Engineer: A tryptophan sits in a loop at this site of an SH3 domain-containing protein from Bauldia, and the binder is an antibody Fv.

The target sequence: MIRSATIAALMVAGLAVPALADQTRTAVTDGLFVNIRSGPGMKYEPICLAWPNVRFEVETCDGNWCLAHYLQSEGWMSRKHIVFQD

The starting heavy and light chains: VH: QVQLVQSGAEVKKPGASVKVSCRASGYTFTDYSISWVRQAPGQGLEWMGWINPQSGIADYSQKLQGRVTMTTDTSTNTVYMELRTLQSDDTAVYYCARTDTRRRRGQPFPPFDVWGQGTTVTVSS VL: DVVMTQSPLSLPVTLGQPASISCRSSQSLYDDDVGTQLNWFQQGPGQSPRRLIYKVSNRASGVPDRFSGSGSGTDFTLKISRVEAEDVGVYYCMQLLRSPLTFGGGTKVEIK

Co-folded model of the target and the binder:
């Protein structure tokens, strides 16, 4: 909702989500079902499953793992299983 | 307890549309995606697509792209599947089935743990 | 698309005897992230399908231990150690690795 983003009026730059807009990249999985994990590695538990062809936003990547915002979930996905759409 | 209850049978003519409902009860509706699977008489199972009821985002099998639309109504915990431009080979039983989209720690990610009772759609001239 | 091929298409069995159903995929169902995504469903006459086995060998809740799944890569097997009358129906394998989700053509188990 844009009303929640008017708290962004507390932001000097006037950008409600400047980091997401500037650094966020749209992605999908490469035709695969992919775990979204609680941390950047196979040792971290899956918290939800990303379905193919659903667009999501990648905030940052740290080596082989990317922090993704998938629907209402946030977590880490293996970089080799995603395809950037920008 | 946990149920997916579908709308009743439909008889349609070629070129018409059908809209089948799937009402969920006994669980948190937005924790589960709904897939639609159809079965032509004497045939196997064919996945049609899925919808996330929290976001309303859907994905469809490429074969049905352009003819199928899935929607949700979170106020009634209901998913709808509409199939347009019906042909005789769309005659089938249509099932809805759920998959947990929010895994609990340590649990497997099991698909289609609950199915609706099926809705028969007959397309005949 | 991942093609799932089941054999046999029809499996008449004697009560109390074992049954074995084969499922073969056109490409590996293994991925290092999600594991091997092969599932089995059972559909009794006039009924909706029900989940039997997920991720190759995990029995769903309420499924008797006479059902077991095995396999890897592209070759999978469902076994019923002693067929009971209630086991009559059609069995489907399904892959959950790649969109679109695809099912095998089914194996009809019936009592002879």
């Amino acid at each position: 909702m844009i009303r929640s983003a008017t708290i962004a009026a507390l932001m000097v730059a006037g950008l409600a989500v400047p980091a997401l807009a500037d650094q966020t990249r749209t992605a999908v999985t490469d035709g695969l079902f992919v775990n979204i994990r609680s941390g950047p590695g196979m040792k971290y538990e899956p918290i939800c499953l990303a379905w193919p062809n659903v667009r999501f936003e990648v905030e940052t990547c740290d080596g082989n793992w990317c922090l993704a915002h998938y629907l209402q979930s946030e977590g880490w996905m293996s970089r080799k299983h995603i395809v950037f759409q920008d | 307890q946990v149920q997916l209850v579908q709308s009743g049978a439909e008889v349609k003519k070629p070129g018409a549309s059908v809209k089948v409902s799937c009402r969920a009860s006994g669980y948190t509706f937005t924790d589960y995606s709904i897939s639609w699977v159809r079965q032509a008489p004497g045939q196997g199972l064919e996945w049609m697509g899925w919808i996330n009821p929290q976001s309303g985002i859907a994905d469809y099998s490429q074969k049905l792209q352009g003819r199928v639309t899935m929607t949700t109504d979170t106020s009634t915990n209901t998913v709808y599947m509409e199939l347009r431009t019906l042909q005789s080979d769309d005659t089938a039983v249509y099932y809805c089935a759920r998959t947990d989209t929010r895994r609990r720690r340590g649990q497997p990610f099991p698909p289609f743990d609950v199915w609706g009772q099926g809705t028969t759609v007959t397309v005949s001239s | 698309d991942v093609v799932m091929t089941q054999s046999p298409l029809s499996l008449p069995v004697t009560l109390g005897q074992p049954a074995s159903i084969s499922c073969r995929s056109s490409q590996s169902l293994y991925d290092d992230d999600v594991g091997t995504q092969l599932n089995w469903f059972q559909q009794g006459p006039g009924q909706s399908p029900r989940r039997l086995i997920y991720k190759v060998s995990n029995r769903a809740s309420g499924v008797p231990d006479r059902f077991s799944g095995s396999g890897s890569g592209t070759d999978f097997t469902l076994k019923i150690s002693r067929v009971e009358a209630e086991d009559v129906g059609v069995y489907y394998c399904m892959q959950l690795l790649r969109s679109p989700l695809t099912f095998g053509g089914g194996t009809k188990v019936e009592i002879k």

Analyst: That is Trp51, and heavy Ser33, Trp50 and Thr99 rest against it. Nearby, light CDR-L3 runs along the target's Gly31 to Phe33, while CDR-L1 aspartates face Arg37, Lys80 and His81. Every structure and outcome here is computed, not measured. Numbering is sequential along each chain, and residues not marked heavy or light are the target's. The parent is the best design so far.

Engineer: Tighter or looser binding after heavy Q54E/P110H with light Y30F/R98H?

Analyst: Looser, by prediction. Heavy Glu54 in CDR-H2 hydrogen-bonds to Gln72, which the glutamine only grazed, and light His98 lies against Leu32 as the arginine did. The other two positions make no lasting contact before or after, so the contacts don't explain the decline.

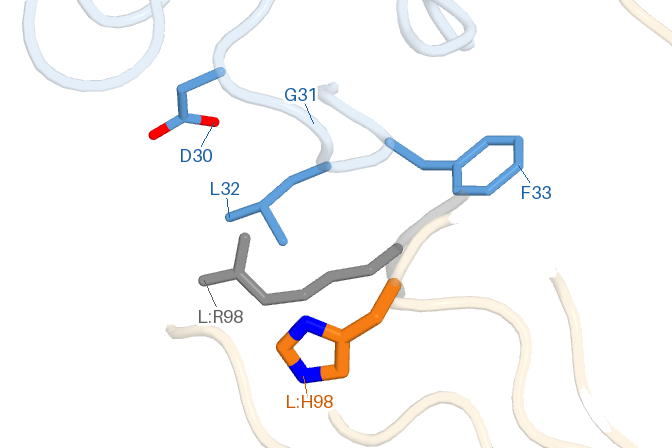
Light R98H beside target Asp30 to Phe33, with the old side chain gray, the new one orange and the target blue. These views use one predicted model apiece and draw its polar contacts as dashes; the description keeps to bonds found in a majority of the models.

Engineer: What is your best estimate of whether heavy D59H with light R98Q strengthens, weakens or preserves binding?

Analyst: Weakens, by this estimate. Heavy Asp59 in CDR-H2 hydrogen-bonds to Asn53, whereas histidine bonds to the Pro52 backbone. Light Gln98 stays on Leu32, but heavy Ile57 leaves Val54 and light Ser99 loses its backbone bond with Gly31, suggesting a shifted fit.

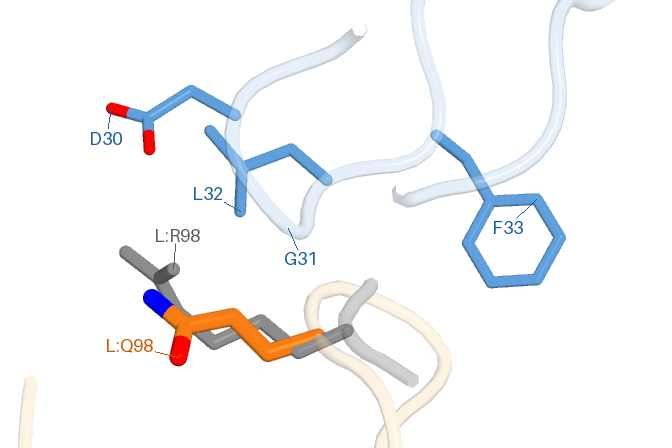
Light R98Q near target Gly31, Leu32 and Phe33.

Engineer: Could heavy S55Y/D59F give the binder a tighter hold?

Analyst: No, a looser hold is predicted. In CDR-H2, heavy Tyr55 extends the serine's contact with Leu71 to Gln72. Heavy Phe59 still touches Asn53, but its ring cannot replace the aspartate's hydrogen bond. That may contribute, although light CDR-L1 also gains polar contacts and loses its touch on Val34.

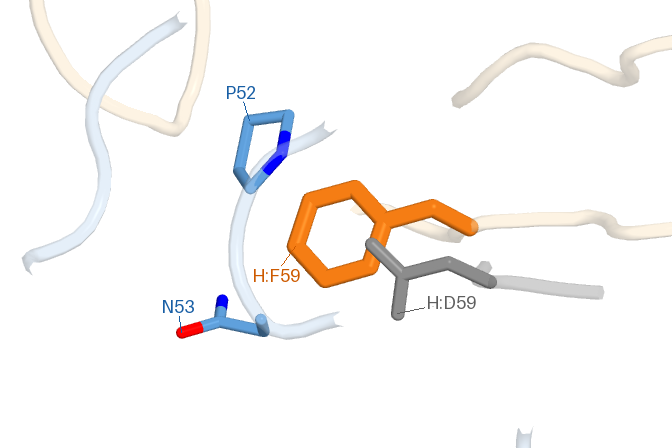
Heavy D59F next to target Pro52 and Asn53.

Engineer: Tighter or looser after heavy I57R/D59G with light D32S/L101R?

Analyst: Much looser in the prediction, with no reliable binding arrangement. In the parent, heavy Ile57 and light Leu101 cover hydrophobic Val54 and Phe33, which plausibly suit charged arginines poorly. The variant also removes heavy Asp59's bond to Asn53 and light Asp32's salt bridge with Lys80. No single substitution can be blamed.

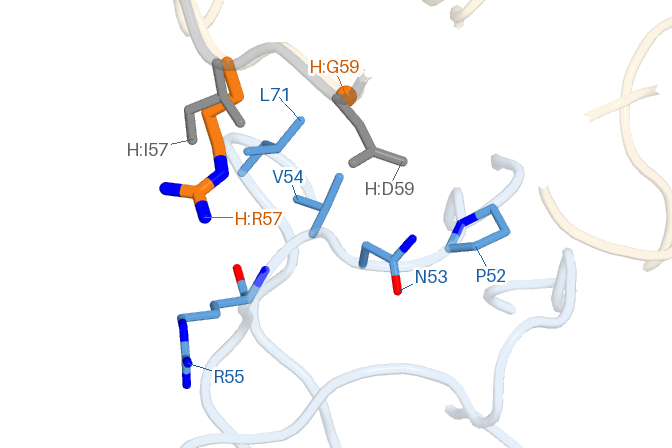
Heavy I57R/D59G overlaid on the parent's pose, with target Pro52 to Arg55 and Leu71.

Engineer: Does heavy W50I with light S99L strengthen, weaken or preserve binding?

Analyst: It weakens it greatly, by this estimate, and the complex becomes uncertain. Heavy Trp50 in CDR-H2 spans Trp51 and Val54, a surface isoleucine may be too small to cover. Light Ser99 in CDR-L3 sits against Pro52 and bonds backbone to backbone with Gly31, where leucine could be crowded.

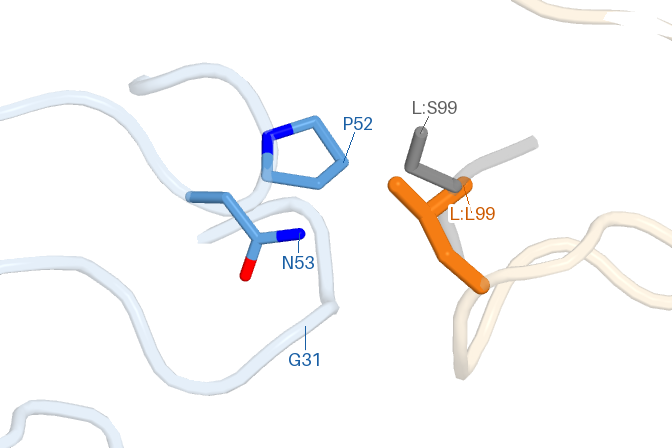
Light S99L with target Gly31, Pro52 and Asn53.

Engineer: Could heavy Q54E/I57W tighten the hold?

Analyst: Yes, a tighter hold is predicted, and this variant becomes the parent. Heavy Trp57 covers Asn53 as well as the Val54 that isoleucine reached, and heavy Glu54 settles against Leu71. Light Asp33 also picks up Met42. Broader coverage by CDR-H2 is a plausible cause, though neither substitution appears alone.

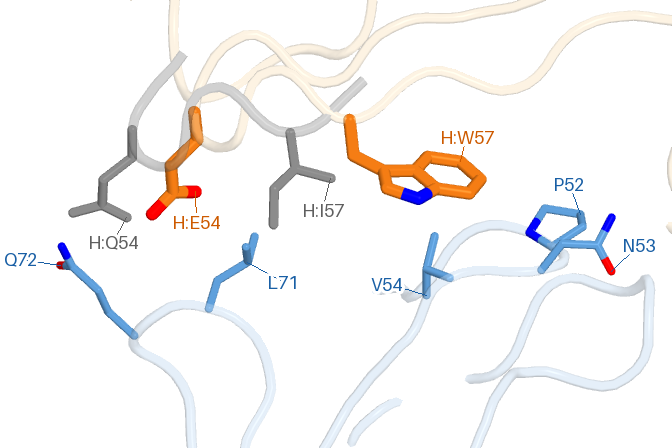
Heavy I57W/Q54E among target Asn53, Val54, Leu71 and Gln72.

Engineer: Tighter or looser after heavy D59Y with light L97R?

Analyst: Far looser, as modelled. Heavy Tyr59 keeps a hydrogen bond to Asn53. In CDR-L3, however, light Arg97 only skims Gly31 to Phe33, losing the backbone bond that leucine made with Phe33. Light Asp31 also lets go of His81, so a displaced light chain may be the trouble.

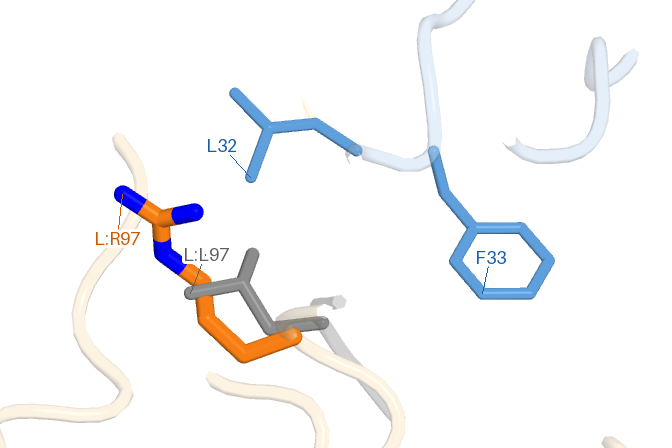
Light L97R beside target Leu32 and Phe33.

Engineer: What is your estimate for heavy S33F with light D32A/V34Y/L96V?

Analyst: Binding weakens sharply, by this estimate, and no dependable pose emerges. Heavy Ser33 in CDR-H1 lies against Trp51 and light Val34 brushes Phe33, Asn35 and Leu49, so aromatic rings may not fit. Alanine cannot keep light Asp32's salt bridge with Lys80, and valine shortens light Leu96 where it meets Phe33.

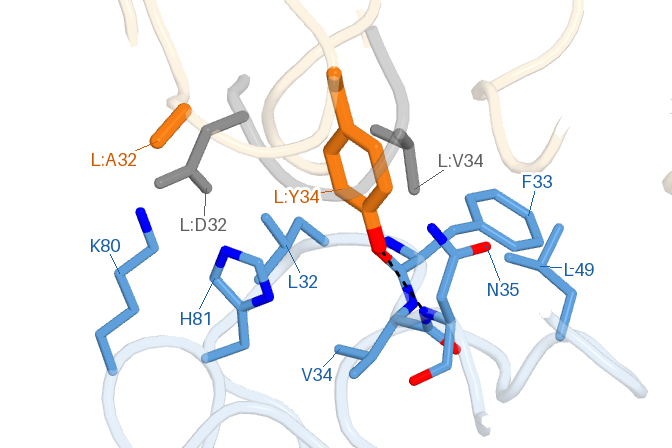
Light V34Y/D32A with target Phe33, Asn35, Leu49, Lys80 and His81.

Engineer: Could heavy N52Y/E54D/R103N with light D31M give a tighter hold?

Analyst: No, the computed hold is looser. Heavy Tyr52 and Asn103 rest on Leu71 and Ile47, which their predecessors hardly reached, and heavy Asp54 trades Leu71 for a bond to Gln72. Light Met31 replaces a hydrogen bond to His81 with packing on Leu32, Val34 and His81. Meanwhile heavy Ser33 leaves Trp51 and the light chain leaves Met42, losses that may outweigh the gains.

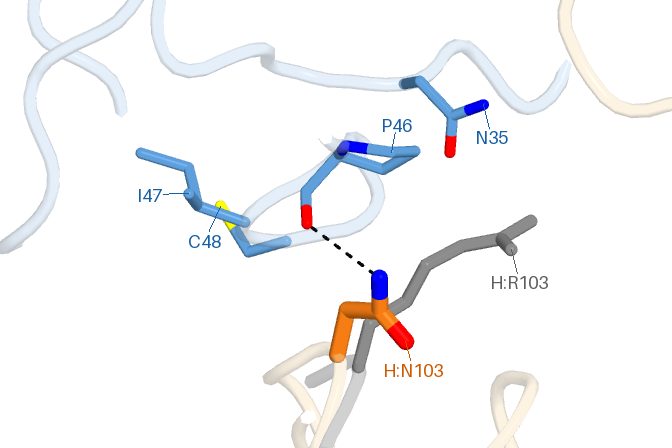
Heavy R103N near target Pro46, Ile47 and Cys48.

Engineer: Tighter or looser after heavy W57E/T99S/R102Y with light V34T?

Analyst: Tighter, by prediction, making this the new parent. Heavy Glu57 gives up Asn53 but stays on Val54, and its carboxylate accepts hydrogen bonds from Tyr70 and the Arg55 backbone. In CDR-H3, heavy Ser99 remains on Trp51, and heavy Tyr102 lies against Cys48, which arginine only grazed. Light Thr34 closes onto Phe33. Those new bonds may help, but the credit belongs to the set.

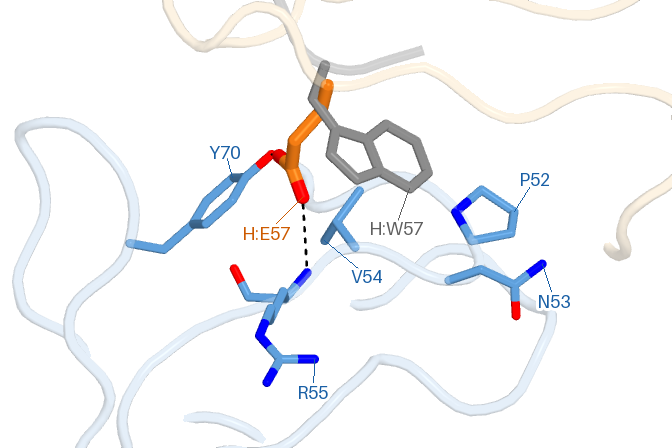
Heavy W57E with target Val54, Arg55 and Tyr70.

Engineer: Does heavy Y102R with light D33E strengthen, weaken or preserve binding?

Analyst: It weakens it severely, by this estimate. Heavy Arg102 abandons Cys48. Light Glu33 keeps backbone bonds to Asn35 and Arg37, yet loses the aspartate's side-chain bond to the Asn35 backbone and its salt bridge with Arg37. The charge is unchanged, so the extra methylene probably misplaces the carboxylate. Heavy Glu57 also loses Tyr70.

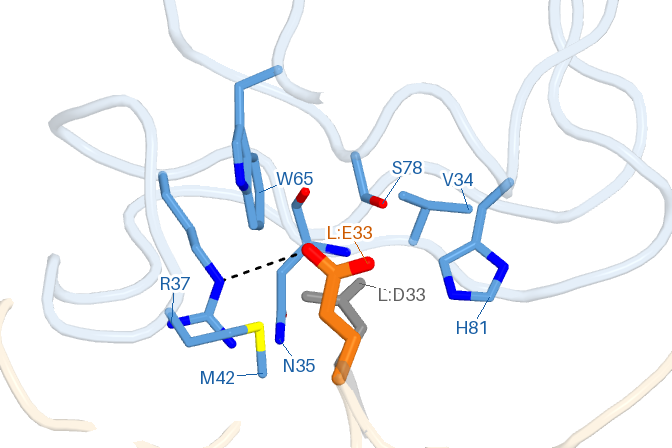
Light D33E among target Asn35, Arg37, Met42 and His81.

Engineer: Could heavy S35Q with light D31L/L96Y/L97N tighten the hold?

Analyst: No, a much looser hold is expected. Heavy Gln35 and light Tyr96 both press onto Trp51, while light Leu101 loses it, perhaps through crowding. Light Asn97 preserves the backbone bond with Phe33, but nonpolar light Leu31 cannot make the aspartate's hydrogen bond to His81.

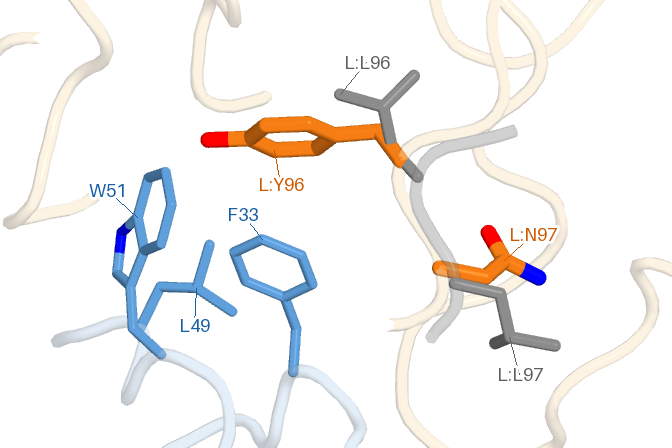
Light L97N/L96Y with target Phe33, Leu49 and Trp51.

Engineer: Tighter or looser after heavy T101K with light S99G?

Analyst: Looser, as computed. Both backbone bonds survive, heavy Lys101 with Leu49 and light Gly99 with Gly31. Without a side chain, though, glycine loses the serine's contact with Pro52, and light Thr34 slips off Phe33. The lost packing may matter, but the lysine could contribute too.

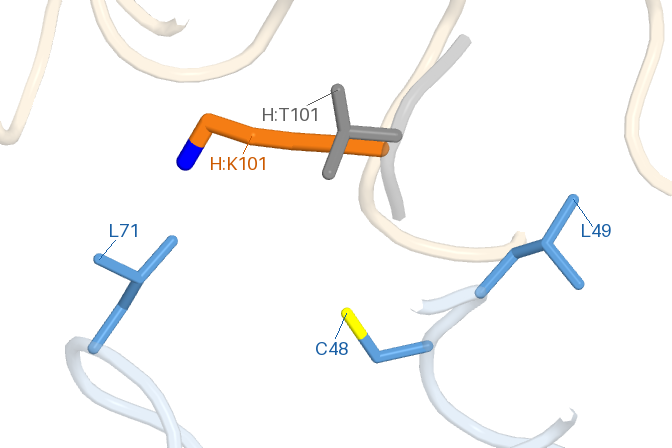
Heavy T101K near target Cys48, Leu49 and Leu71.

Engineer: What is your estimate for heavy P110H with light L97K?

Analyst: Binding strengthens, by this estimate, and both substitutions join the parent. Light Lys97 keeps the backbone bond with Phe33, and heavy position 110 still makes no lasting contact. The gains lie elsewhere in CDR-H3: heavy Arg103 forms a salt bridge with Glu45, heavy Phe109 reaches Pro46, and heavy Phe112 meets Trp51. Removing proline might let the loop resettle, but P110H also appeared in the first, less favorable variant, so it guarantees nothing.

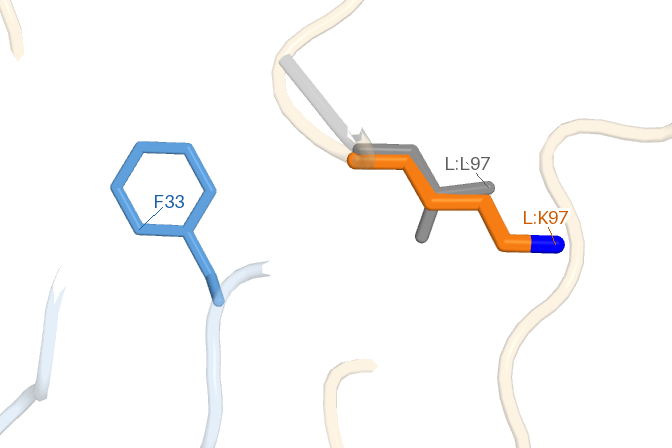
Light L97K beside target Phe33.

Engineer: Could heavy W50F/T101S with light D32S/L101M give a tighter hold?

Analyst: No, the predicted hold loosens. Heavy Phe50 still spans Trp51 and Val54, and heavy Ser101 keeps the Leu49 backbone bond. But neutral light Ser32 forfeits the Lys80 salt bridge and most of the contact with Met42, light Met101 retains Phe33 without Trp51, and heavy Glu57 loses Tyr70. These losses may add up.

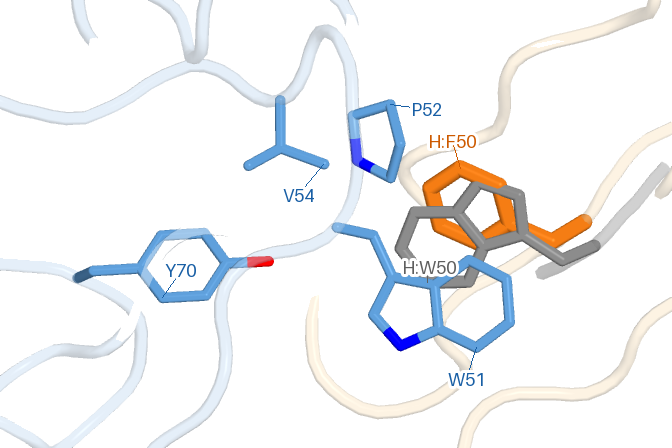
Heavy W50F with target Trp51, Pro52, Val54 and Tyr70.

Engineer: Tighter or looser after heavy S99T/Y102R?

Analyst: Looser, by prediction, so the parent stands. Both are reversions. Heavy Thr99 touches Trp51 as serine does, while heavy Arg102 exchanges the tyrosine's packing on Cys48 and Leu71 for a hydrogen bond to Ser73. That largely nonpolar patch seems to prefer a ring, which fits the earlier Y102R variant too.

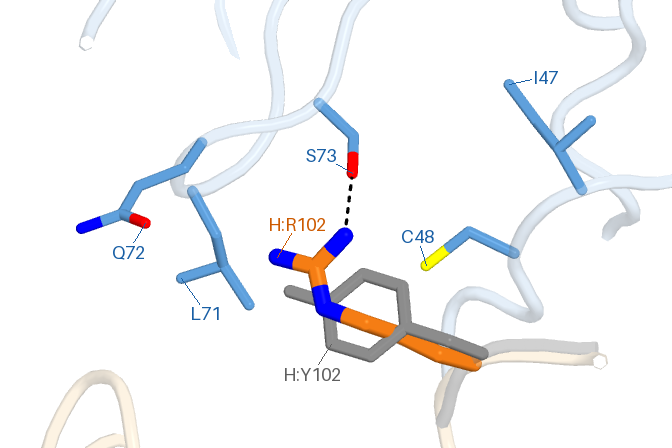
Heavy Y102R among target Ile47, Cys48, Leu71 and Ser73.

Engineer: Which design comes out best overall?

Analyst: The one carrying heavy Q54E/I57E/T99S/R102Y/P110H and light V34T/L97K. It is predicted to bind far better than the start, with a confidently modelled interface.

Its sequences: VH: QVQLVQSGAEVKKPGASVKVSCRASGYTFTDYSISWVRQAPGQGLEWMGWINPESGEADYSQKLQGRVTMTTDTSTNTVYMELRTLQSDDTAVYYCARSDTYRRRGQPFHPFDVWGQGTTVTVSS VL: DVVMTQSPLSLPVTLGQPASISCRSSQSLYDDDTGTQLNWFQQGPGQSPRRLIYKVSNRASGVPDRFSGSGSGTDFTLKISRVEAEDVGVYYCMQLKRSPLTFGGGTKVEIK

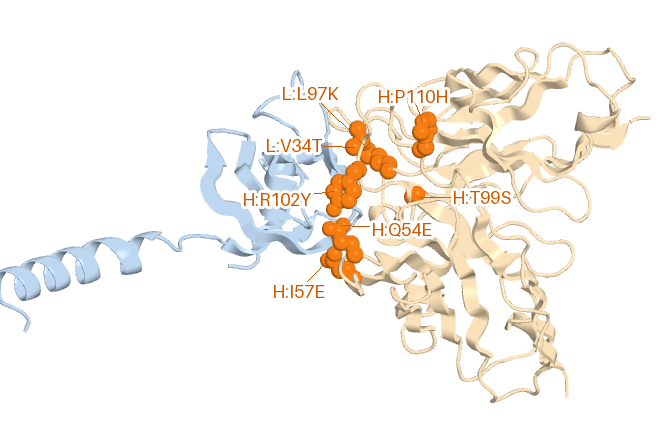
The whole final complex, with the target pale blue, the binder pale orange and side chains changed from the start as orange spheres.

Engineer: What does this target want from a binder?

Analyst: The predictions favor enclosing Trp51 with heavy Trp50 and Phe112, light Leu101, and small residues at heavy 33 and 99. They favor heavy Tyr102 and Phe109 on the patch around Cys48, with backbone bonds from heavy 101 to Leu49 and from light 97 and 99 to Phe33 and Gly31.

Around that core, they favor well-placed charged side chains: light Asp31, Asp32 and Asp33 for His81, Lys80 and Arg37, heavy Glu57 for Tyr70 and the Arg55 backbone, heavy Asp59 for Asn53, and heavy Arg103 for Glu45.

They disfavor variants that replace those aspartates, even with glutamate, add bulk at heavy 33 or 35, change light Ser99, or return arginine to heavy 102. Because the substitutions always come in groups, each single-position preference remains an inference.